# Mutating an antibody Fv against a Treponema HPt domain-containing protein

The target is an HPt domain-containing protein from an unclassified Treponema.

Target sequence: MTVKEVYEQTNSDYEDAMERLGSEKLISKYLLKFMDLTDYSDMINSIQIKDWDGGFKASHNLKGIALNMSFTELARSGSELCDTMRHGAPKTDISELVSKVSSDYKTIMNILEKYKEEM

Starting Fv, numbered sequentially along each chain: VH: QVQLVQSGAEVKKPGSSVKVSCKASGGSFSDYAIGWVRQAPGQGLEWMGVILALYDYTDYPQRFQGRVTITADESTATAYMELRSLRSDDTAVYYCARGLNRGLVLGPYAYWGQGTLVTVSS VL: DIQMTQSPSSLSASVGDRVTITCRASDMDTLELNWYQHKPGEAPKLLIYSADTLQTGVPSRFSGSGSGTDFTLTINNLQPEDFATYYCQQITFRTLSFGGGTKVEIK

Modelled complex:
Amino acid sequence: MTVKEVYEQTNSDYEDAMERLGSEKLISKYLLKFMDLTDYSDMINSIQIKDWDGGFKASHNLKGIALNMSFTELARSGSELCDTMRHGAPKTDISELVSKVSSDYKTIMNILEKYKEEM
Amino acid sequence: QVQLVQSGAEVKKPGSSVKVSCKASGGSFSDYAIGWVRQAPGQGLEWMGVILALYDYTDYPQRFQGRVTITADESTATAYMELRSLRSDDTAVYYCARGLNRGLVLGPYAYWGQGTLVTVSS
Amino acid sequence: DIQMTQSPSSLSASVGDRVTITCRASDMDTLELNWYQHKPGEAPKLLIYSADTLQTGVPSRFSGSGSGTDFTLTINNLQPEDFATYYCQQITFRTLSFGGGTKVEIK
């Protein structure tokens, strides 16, 4: 599996990633390090215990990482979820937003696991 | 051709705030990161935070969290850094810098402003 | 907490010398390692990015190397304009930090 195929299979913007990061070598390094990050699990755990400051911080980090990687869907869904916790407890039910972020993240992780195995 | 021009030197009292401006020209503004870096006398370079206006994204190191606010005005291609609750050890030259790569929040800084001396004294 | 250890903190050298500066990260999270030159009264200048890629307009006597936690800036055939302070910069997913600096002085 190529770097370009990772972006195609995650509905992400390969050309944007190339402009942003400059080479497939650097993108591949970032893809592998993304798999070691704990921001998603930290976000989920914080939300489960209603630690809204912790949830905001973790989702804000996840948004920034997704923007750096040009992970289009995760950047969008992460941004929406992050904003709901910016000032404490969300004003509305966030379960659908959490499910969307989770789906976007897990899609990326499944593809990255295949990418790493096929290296 | 990319240029960053900063506001002039400032003298401030402890406990006050300072807001430094950074006007970009000669290139795209909103899709490049603008970072802020300072250097106190006899000290090294210290990163203060970043904005990427296209995504409405800011981030700060823990030591500055709560004291620093970075903003951008896309219509004037100007970024701002506000540092609150000033102390004498905030005396430094403050730089803005633009990222090398389009859309990269954290990356190498290729273009730098001329620096703004902020002096905090009673 | 990521810390960059840059060494030496200062060195003295003559024109024509080969100078080596090192930068060490406290962990393996480094995604980018960049090098800057900084002279008094001037803004910092990007020399090298991605450990070994020379920025446009930087003389080829500058080179970078390293990976993981250990990185090196080398200046061959030191020139009068190279007497400055040099900083490494680490990038991770979450943070950007500078090394403590290395002042290169005329002997």

All structures here are models, and every verdict on binding is a computed prediction rather than a measurement.

## Variant 1

As a result of Y to I at VH position 57, L to I at VH position 104 and L to Y at VL position 31, predicted affinity is lost. Originally, VH Y57 lies against target H60, K63 and G64, VH L104 against target R20, L21 and N68, and VL L31 against target Y30 and K33. The variant cannot be placed reliably, so its contacts are unknown. The starting Fv remains the working design.

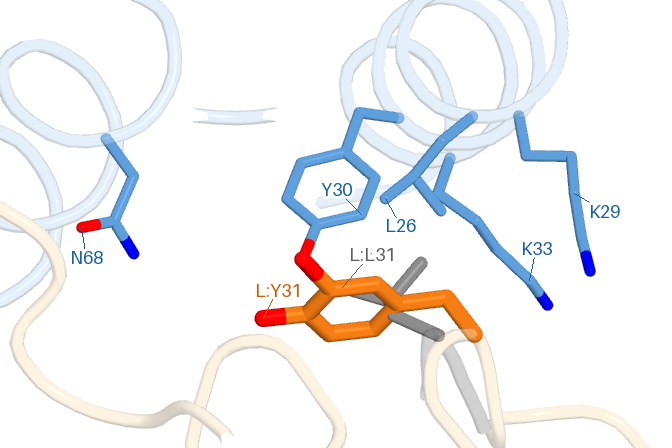
VL L to Y at position 31 near target K29, Y30 and K33, with the old side chain gray, the new one orange and target residues blue. These views use one predicted model apiece and draw its polar contacts as dashes; some don't hold up in repeat predictions, and the text doesn't count them.

## Variant 2

If R to H at VH position 102 and F to G at VL position 93 are introduced, the predicted verdict is impaired binding. VH R102 forms salt bridges with target D16 and E19, while VL F93 fills a largely hydrophobic patch of target Y30, K33, F34, L37, I65 and M69. The new pose is uncertain, but glycine has no side chain to cover that patch, a plausible cost. Neither mutation is kept.

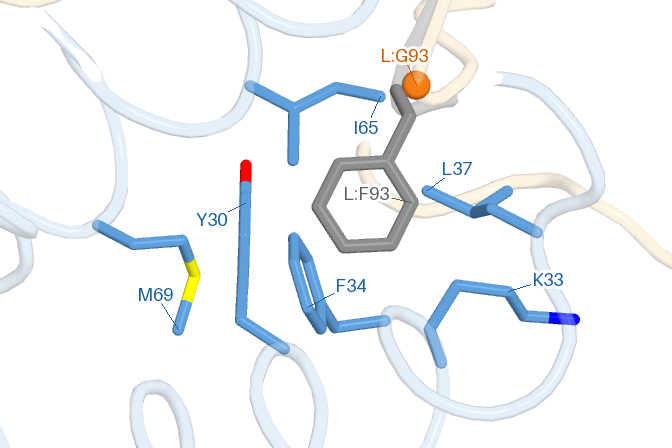
VL F to G at position 93 among target Y30, F34, L37, I65 and M69.

## Variant 3

With Y to F at VH position 55 and G to F at VH position 103, the binder is expected to bind less tightly. VH Y55 rests on target L67, and the backbone of VH G103 hydrogen-bonds to target R20. One mutation removes a hydroxyl and the other adds a ring, but without a dependable pose neither can be singled out. Both are dropped.

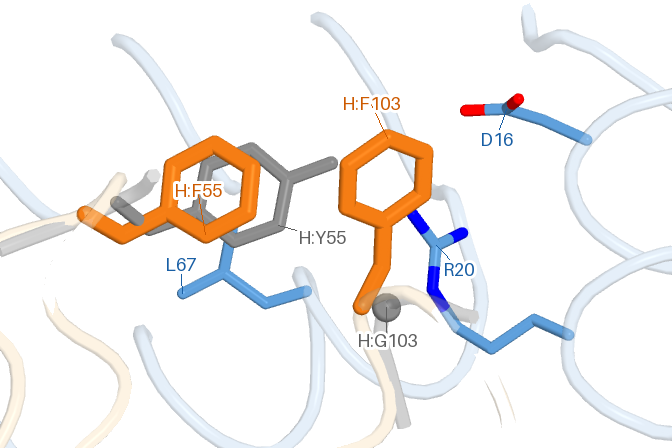
VH Y to F at position 55 and G to F at position 103, with target D16, R20 and L67.

## Variant 4

With Y to L at position 57, R to H at position 102 and L to V at position 104, all in VH, predicted affinity falls. No trustworthy pose emerges. Leucine may cover target H60, K63 and G64 less well than a flat ring, and the shorter valine may fall short of target R20 and L21. The working design stands.

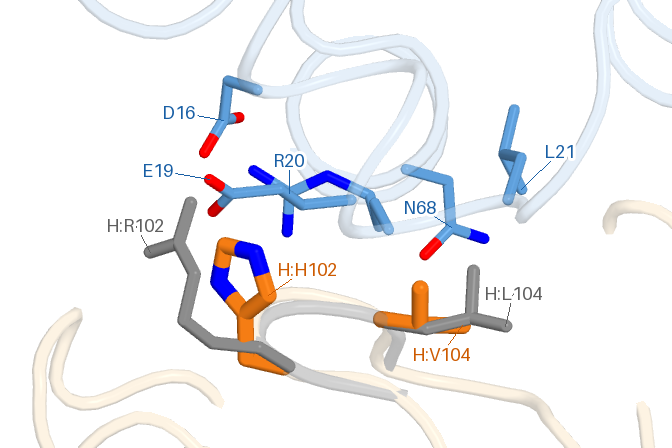
VH R to H at position 102 and L to V at position 104, overlaid on the earlier pose near target D16, E19, R20 and L21.

## Variant 5

As a result of V to L at VH position 105 and R to Y at VL position 94, predicted affinity is essentially neither gained nor lost. VH L105 touches target G64 and N68 but lacks valine's backbone hydrogen bond to N68. VL Y94 trades a salt bridge with target D39 for a hydrogen bond, and lies against target L37, D39, N61 and I65. Elsewhere, VH Y57 loses touch with target K63, and VH L104 with target N68. Gains and losses seem to cancel, and the pair is not adopted.

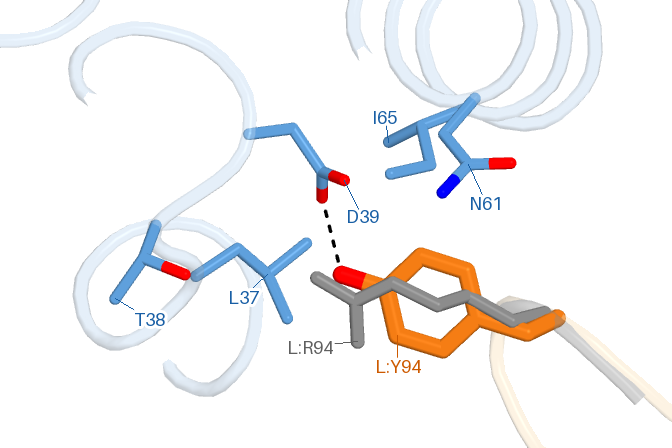
VL R to Y at position 94 beside target L37, D39, N61 and I65.

## Variant 6

If D to E at VH position 59, N to Q at VH position 101 and L to Y at VL position 31 are introduced, binding is predicted to suffer. VH D59 touches target H60, and VH N101 hydrogen-bonds to the backbone of target R20. Lengthening them could misplace their polar ends, though the pose is too uncertain to tell. The VL tyrosine, shared with variant 1, is also a suspect. None is kept.

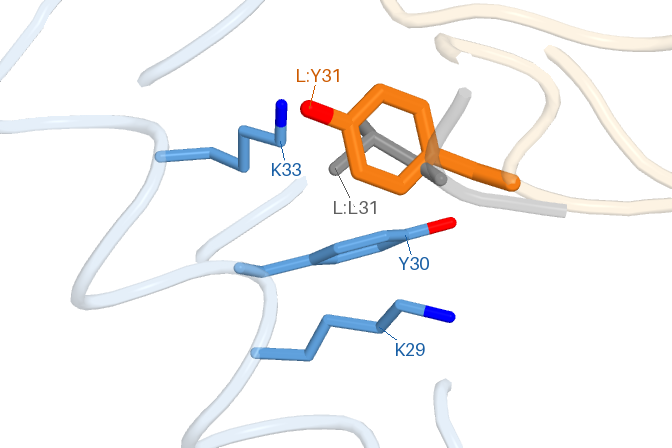
VL L to Y at position 31 next to target K29, Y30 and K33.

## Variant 7

With Y to R at position 55, R to Q at position 102 and G to P at position 103, all in VH, weaker binding is expected. The model settles on no clear pose. Arginine may sit poorly near the positive target R20, and proline restricts a backbone that hydrogen-bonded to that residue. The working design is unchanged.

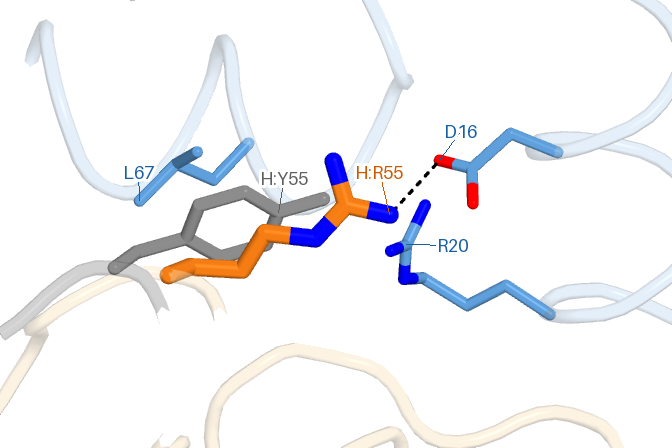
VH Y to R at position 55, with target D16, R20 and L67.

## Variant 8

With R to E at VH position 102 and F to Y at VL position 93, predicted affinity falls. The new contacts cannot be read reliably, but each mutation has a possible drawback. Glutamate brings negative charge toward the acidic target D16 and E19, and tyrosine brings a hydroxyl to the nonpolar surface around target F34, I65 and M69. Both are discarded.

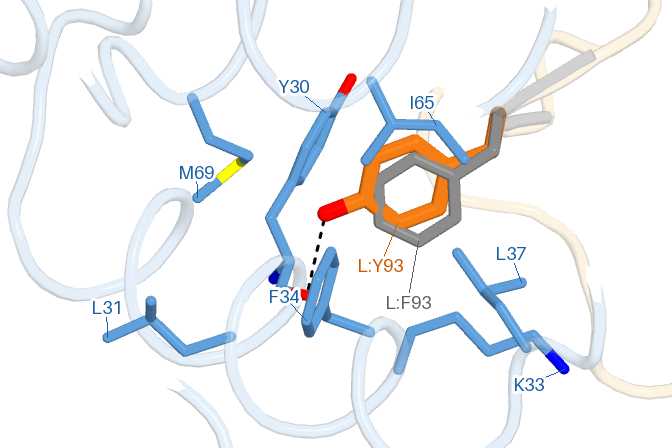
VL F to Y at position 93 among target Y30, F34, L37, I65 and M69.

## Variant 9

As a result of Y to R at VH position 57 and F to S at VL position 93, the model predicts a loss of affinity. The pose is unresolved. Arginine replaces a ring with positive charge beside target K63, and the small, polar serine probably leaves the hydrophobic patch underfilled. Neither is carried forward.

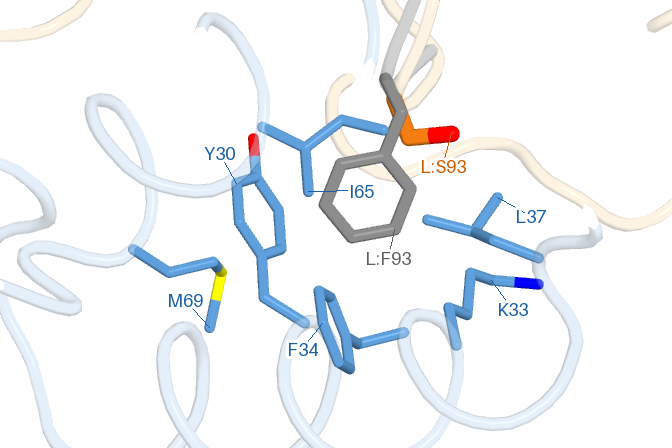
VL F to S at position 93, overlaid on the earlier pose among target Y30, F34, L37, I65 and M69.

## Variant 10

If Y to R at position 57, N to E at position 101 and L to P at position 104 are introduced in VH, the predicted verdict is severe impairment. There is no credible pose to inspect. Proline could both bend CDR-H3 and remove leucine's contact with target R20, L21 and N68, although the other mutations may contribute. The starting Fv stays in place.

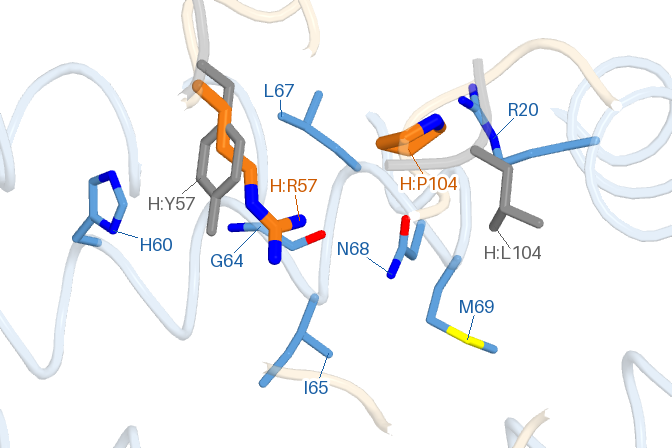
VH L to P at position 104 and Y to R at position 57, overlaid on the earlier pose near target R20, H60, G64 and N68.

## Variant 11

With R to P at VH position 102 and V to I at VH position 105, the binder is expected to bind more tightly. VH P102 gives up the salt bridges to target D16 and E19 and simply rests against E19, so those bridges are dispensable here. VH I105 keeps the backbone hydrogen bond to target N68 and adds packing against target G64, L67 and N68.

Isoleucine retains valine's branching near the backbone while offering more nonpolar surface, and proline may stiffen the loop. Either could account for the gain. This variant becomes the working design.

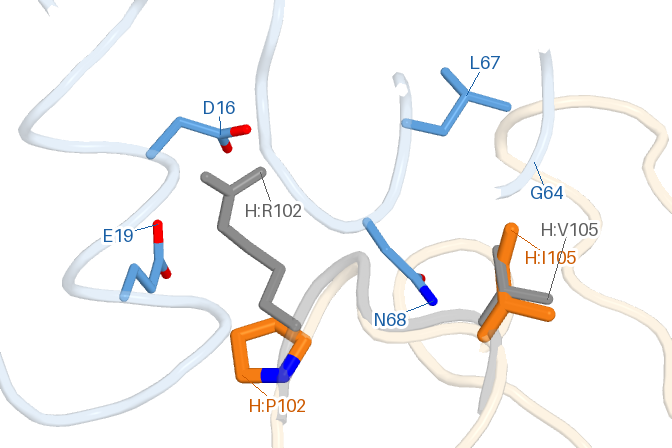
VH V to I at position 105 and R to P at position 102, with target E19, G64, L67 and N68.

## Variant 12

With G to Y at VH position 103 and E to Q at VL position 32, predicted affinity stays about where it was. VH Y103 preserves the backbone hydrogen bond to target R20 and lays its ring against target E19 and R20. VL Q32, like the glutamate, touches target L26 and hydrogen-bonds to target Y30, and it now also leans on Y30. The extra contact brings no clear benefit, so the working design remains variant 11.

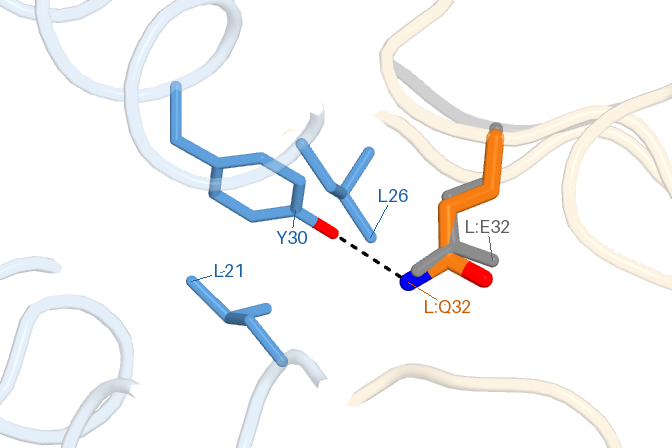
VL E to Q at position 32 near target L21, L26 and Y30.

## Variant 13

As a result of G to S at VH position 103 and L to V at VL position 31, much predicted affinity is lost. In the working design, VL L31 nestles against target Y30 and K33, and its backbone hydrogen-bonds to target K29. The variant's pose is unreliable, but since VH position 103 can accommodate tyrosine, the shortened VL side chain seems the likelier cause. Both mutations are dropped.

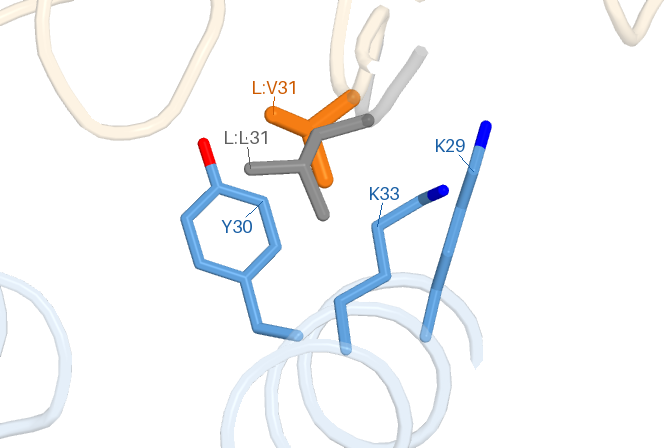
VL L to V at position 31 beside target K29, Y30 and K33.

## Variant 14

If Y to E at VH position 55, G to Y at VH position 103 and E to Q at VL position 32 are introduced, the predicted verdict is a large improvement. VH Y103 and VL Q32 make the same contacts as in variant 12. VH E55 stays against target L67 but loses the hydrogen bond that tyrosine makes to target R20 in the working design.

Only VH E55 separates this variant from variant 12, so it earns the credit, at least alongside these two partners. The contacts do not explain why. Its negative charge may complement the nearby target R20, though no salt bridge appears. All three mutations enter the working design.

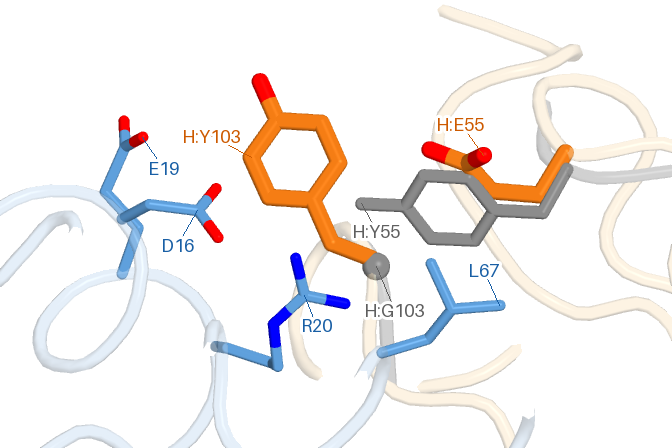
VH G to Y at position 103 and Y to E at position 55, with target D16, E19, R20 and L67.

## Variant 15

With L to N at VH position 104, I to L at VH position 105 and D to W at VL position 29, far weaker binding is expected. The complex cannot be modeled with confidence. Asparagine puts a polar group where leucine met target L21, and leucine at VH position 105 may again forfeit the backbone bond to target N68. Tryptophan adds bulk where VL D29 only grazed target K33. None is retained.

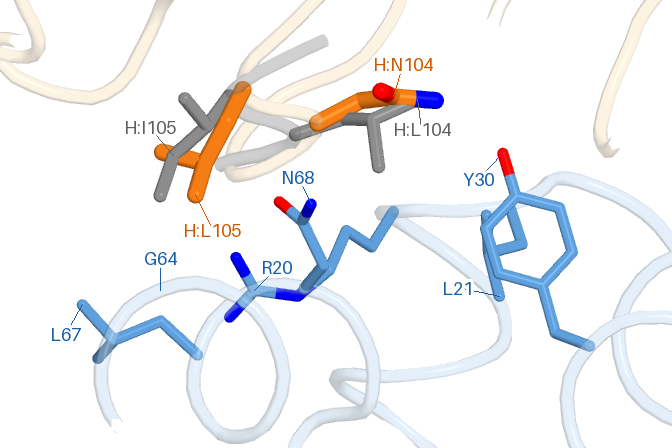
VH I to L at position 105 and L to N at position 104, overlaid on the earlier pose near target R20, L21, L67 and N68.

## Variant 16

With L to F at VL position 31 and F to T at VL position 93, predicted affinity falls steeply. Both original side chains meet target Y30 and K33, so one surface is disturbed from two sides. Lacking a firm pose, we can only infer that the ring fits poorly and that threonine is too small and polar for the hydrophobic patch. The working design remains variant 14.

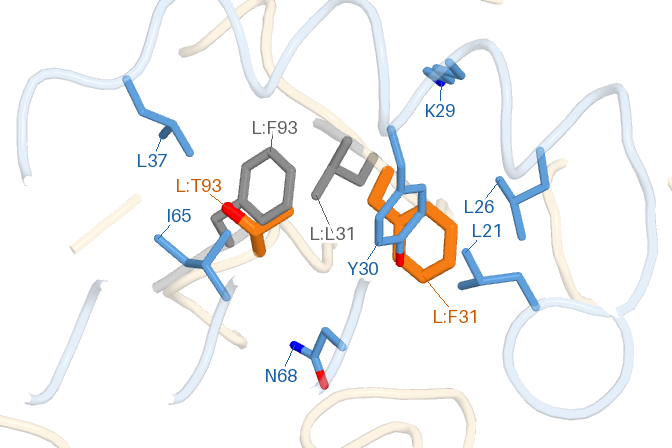
VL F to T at position 93 and L to F at position 31, overlaid on the earlier pose near target K29, Y30, L37 and I65.

## Variant 17

As a result of L to I at VH position 54 and F to M at VL position 93, predicted affinity is gained. Neither residue at VH position 54 makes lasting contact with the target. VL M93 reaches the same target residues as phenylalanine: Y30, K33, F34, L37, I65 and M69. Nearby, VL D29 gains a salt bridge with target K33 and VL L31 now touches target K29, while VL M28 loses its backbone hydrogen bond to K33.

Flexible, nonpolar methionine may mold to the patch and let CDR-L1 resettle, though an indirect effect of VH I54 cannot be excluded. Both mutations are kept.

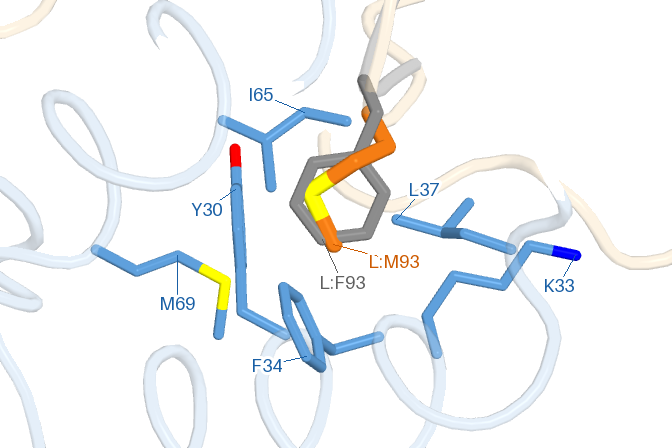
VL F to M at position 93 among target Y30, K33, F34, L37, I65 and M69.

## The resulting design

Variant 17 is the best overall, with a confidently modeled interface and far better predicted binding than the start. It carries VH I54, E55, P102, Y103 and I105, together with VL Q32 and M93.

Final sequence: VH: QVQLVQSGAEVKKPGSSVKVSCKASGGSFSDYAIGWVRQAPGQGLEWMGVILAIEDYTDYPQRFQGRVTITADESTATAYMELRSLRSDDTAVYYCARGLNPYLILGPYAYWGQGTLVTVSS VL: DIQMTQSPSSLSASVGDRVTITCRASDMDTLQLNWYQHKPGEAPKLLIYSADTLQTGVPSRFSGSGSGTDFTLTINNLQPEDFATYYCQQITMRTLSFGGGTKVEIK

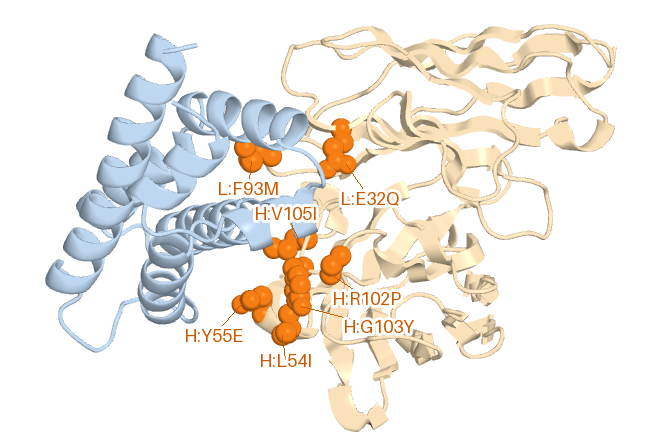
The final complex, with the target pale blue, the binder pale orange and side chains that differ from the start as orange spheres.

## What this target wants from a binder

The predictions favor a sizable nonpolar side chain at VL position 93, methionine or phenylalanine, over the patch around target Y30, F34, L37, I65 and M69. Beside it, they favor leucine at VL position 31, with VL D29 and R94 pairing with target K33 and D39.

In CDR-H3, they favor leucine at position 104 against target R20, L21 and N68, and isoleucine at 105 against target G64, L67 and N68, with backbone hydrogen bonds to R20 and N68 intact. Proline suits position 102 when paired with that isoleucine, and tyrosine is tolerated at 103. In CDR-H2, they favor tyrosine at position 57 across target H60, K63 and G64, and glutamate at 55, the mutation most clearly tied to a predicted gain.

They argue against small or hydroxyl-bearing residues at VL position 93, and against replacing VH Y57, VH L104 or VL L31, even with similar residues. These cautions come from mutations made in combination, so none is established alone.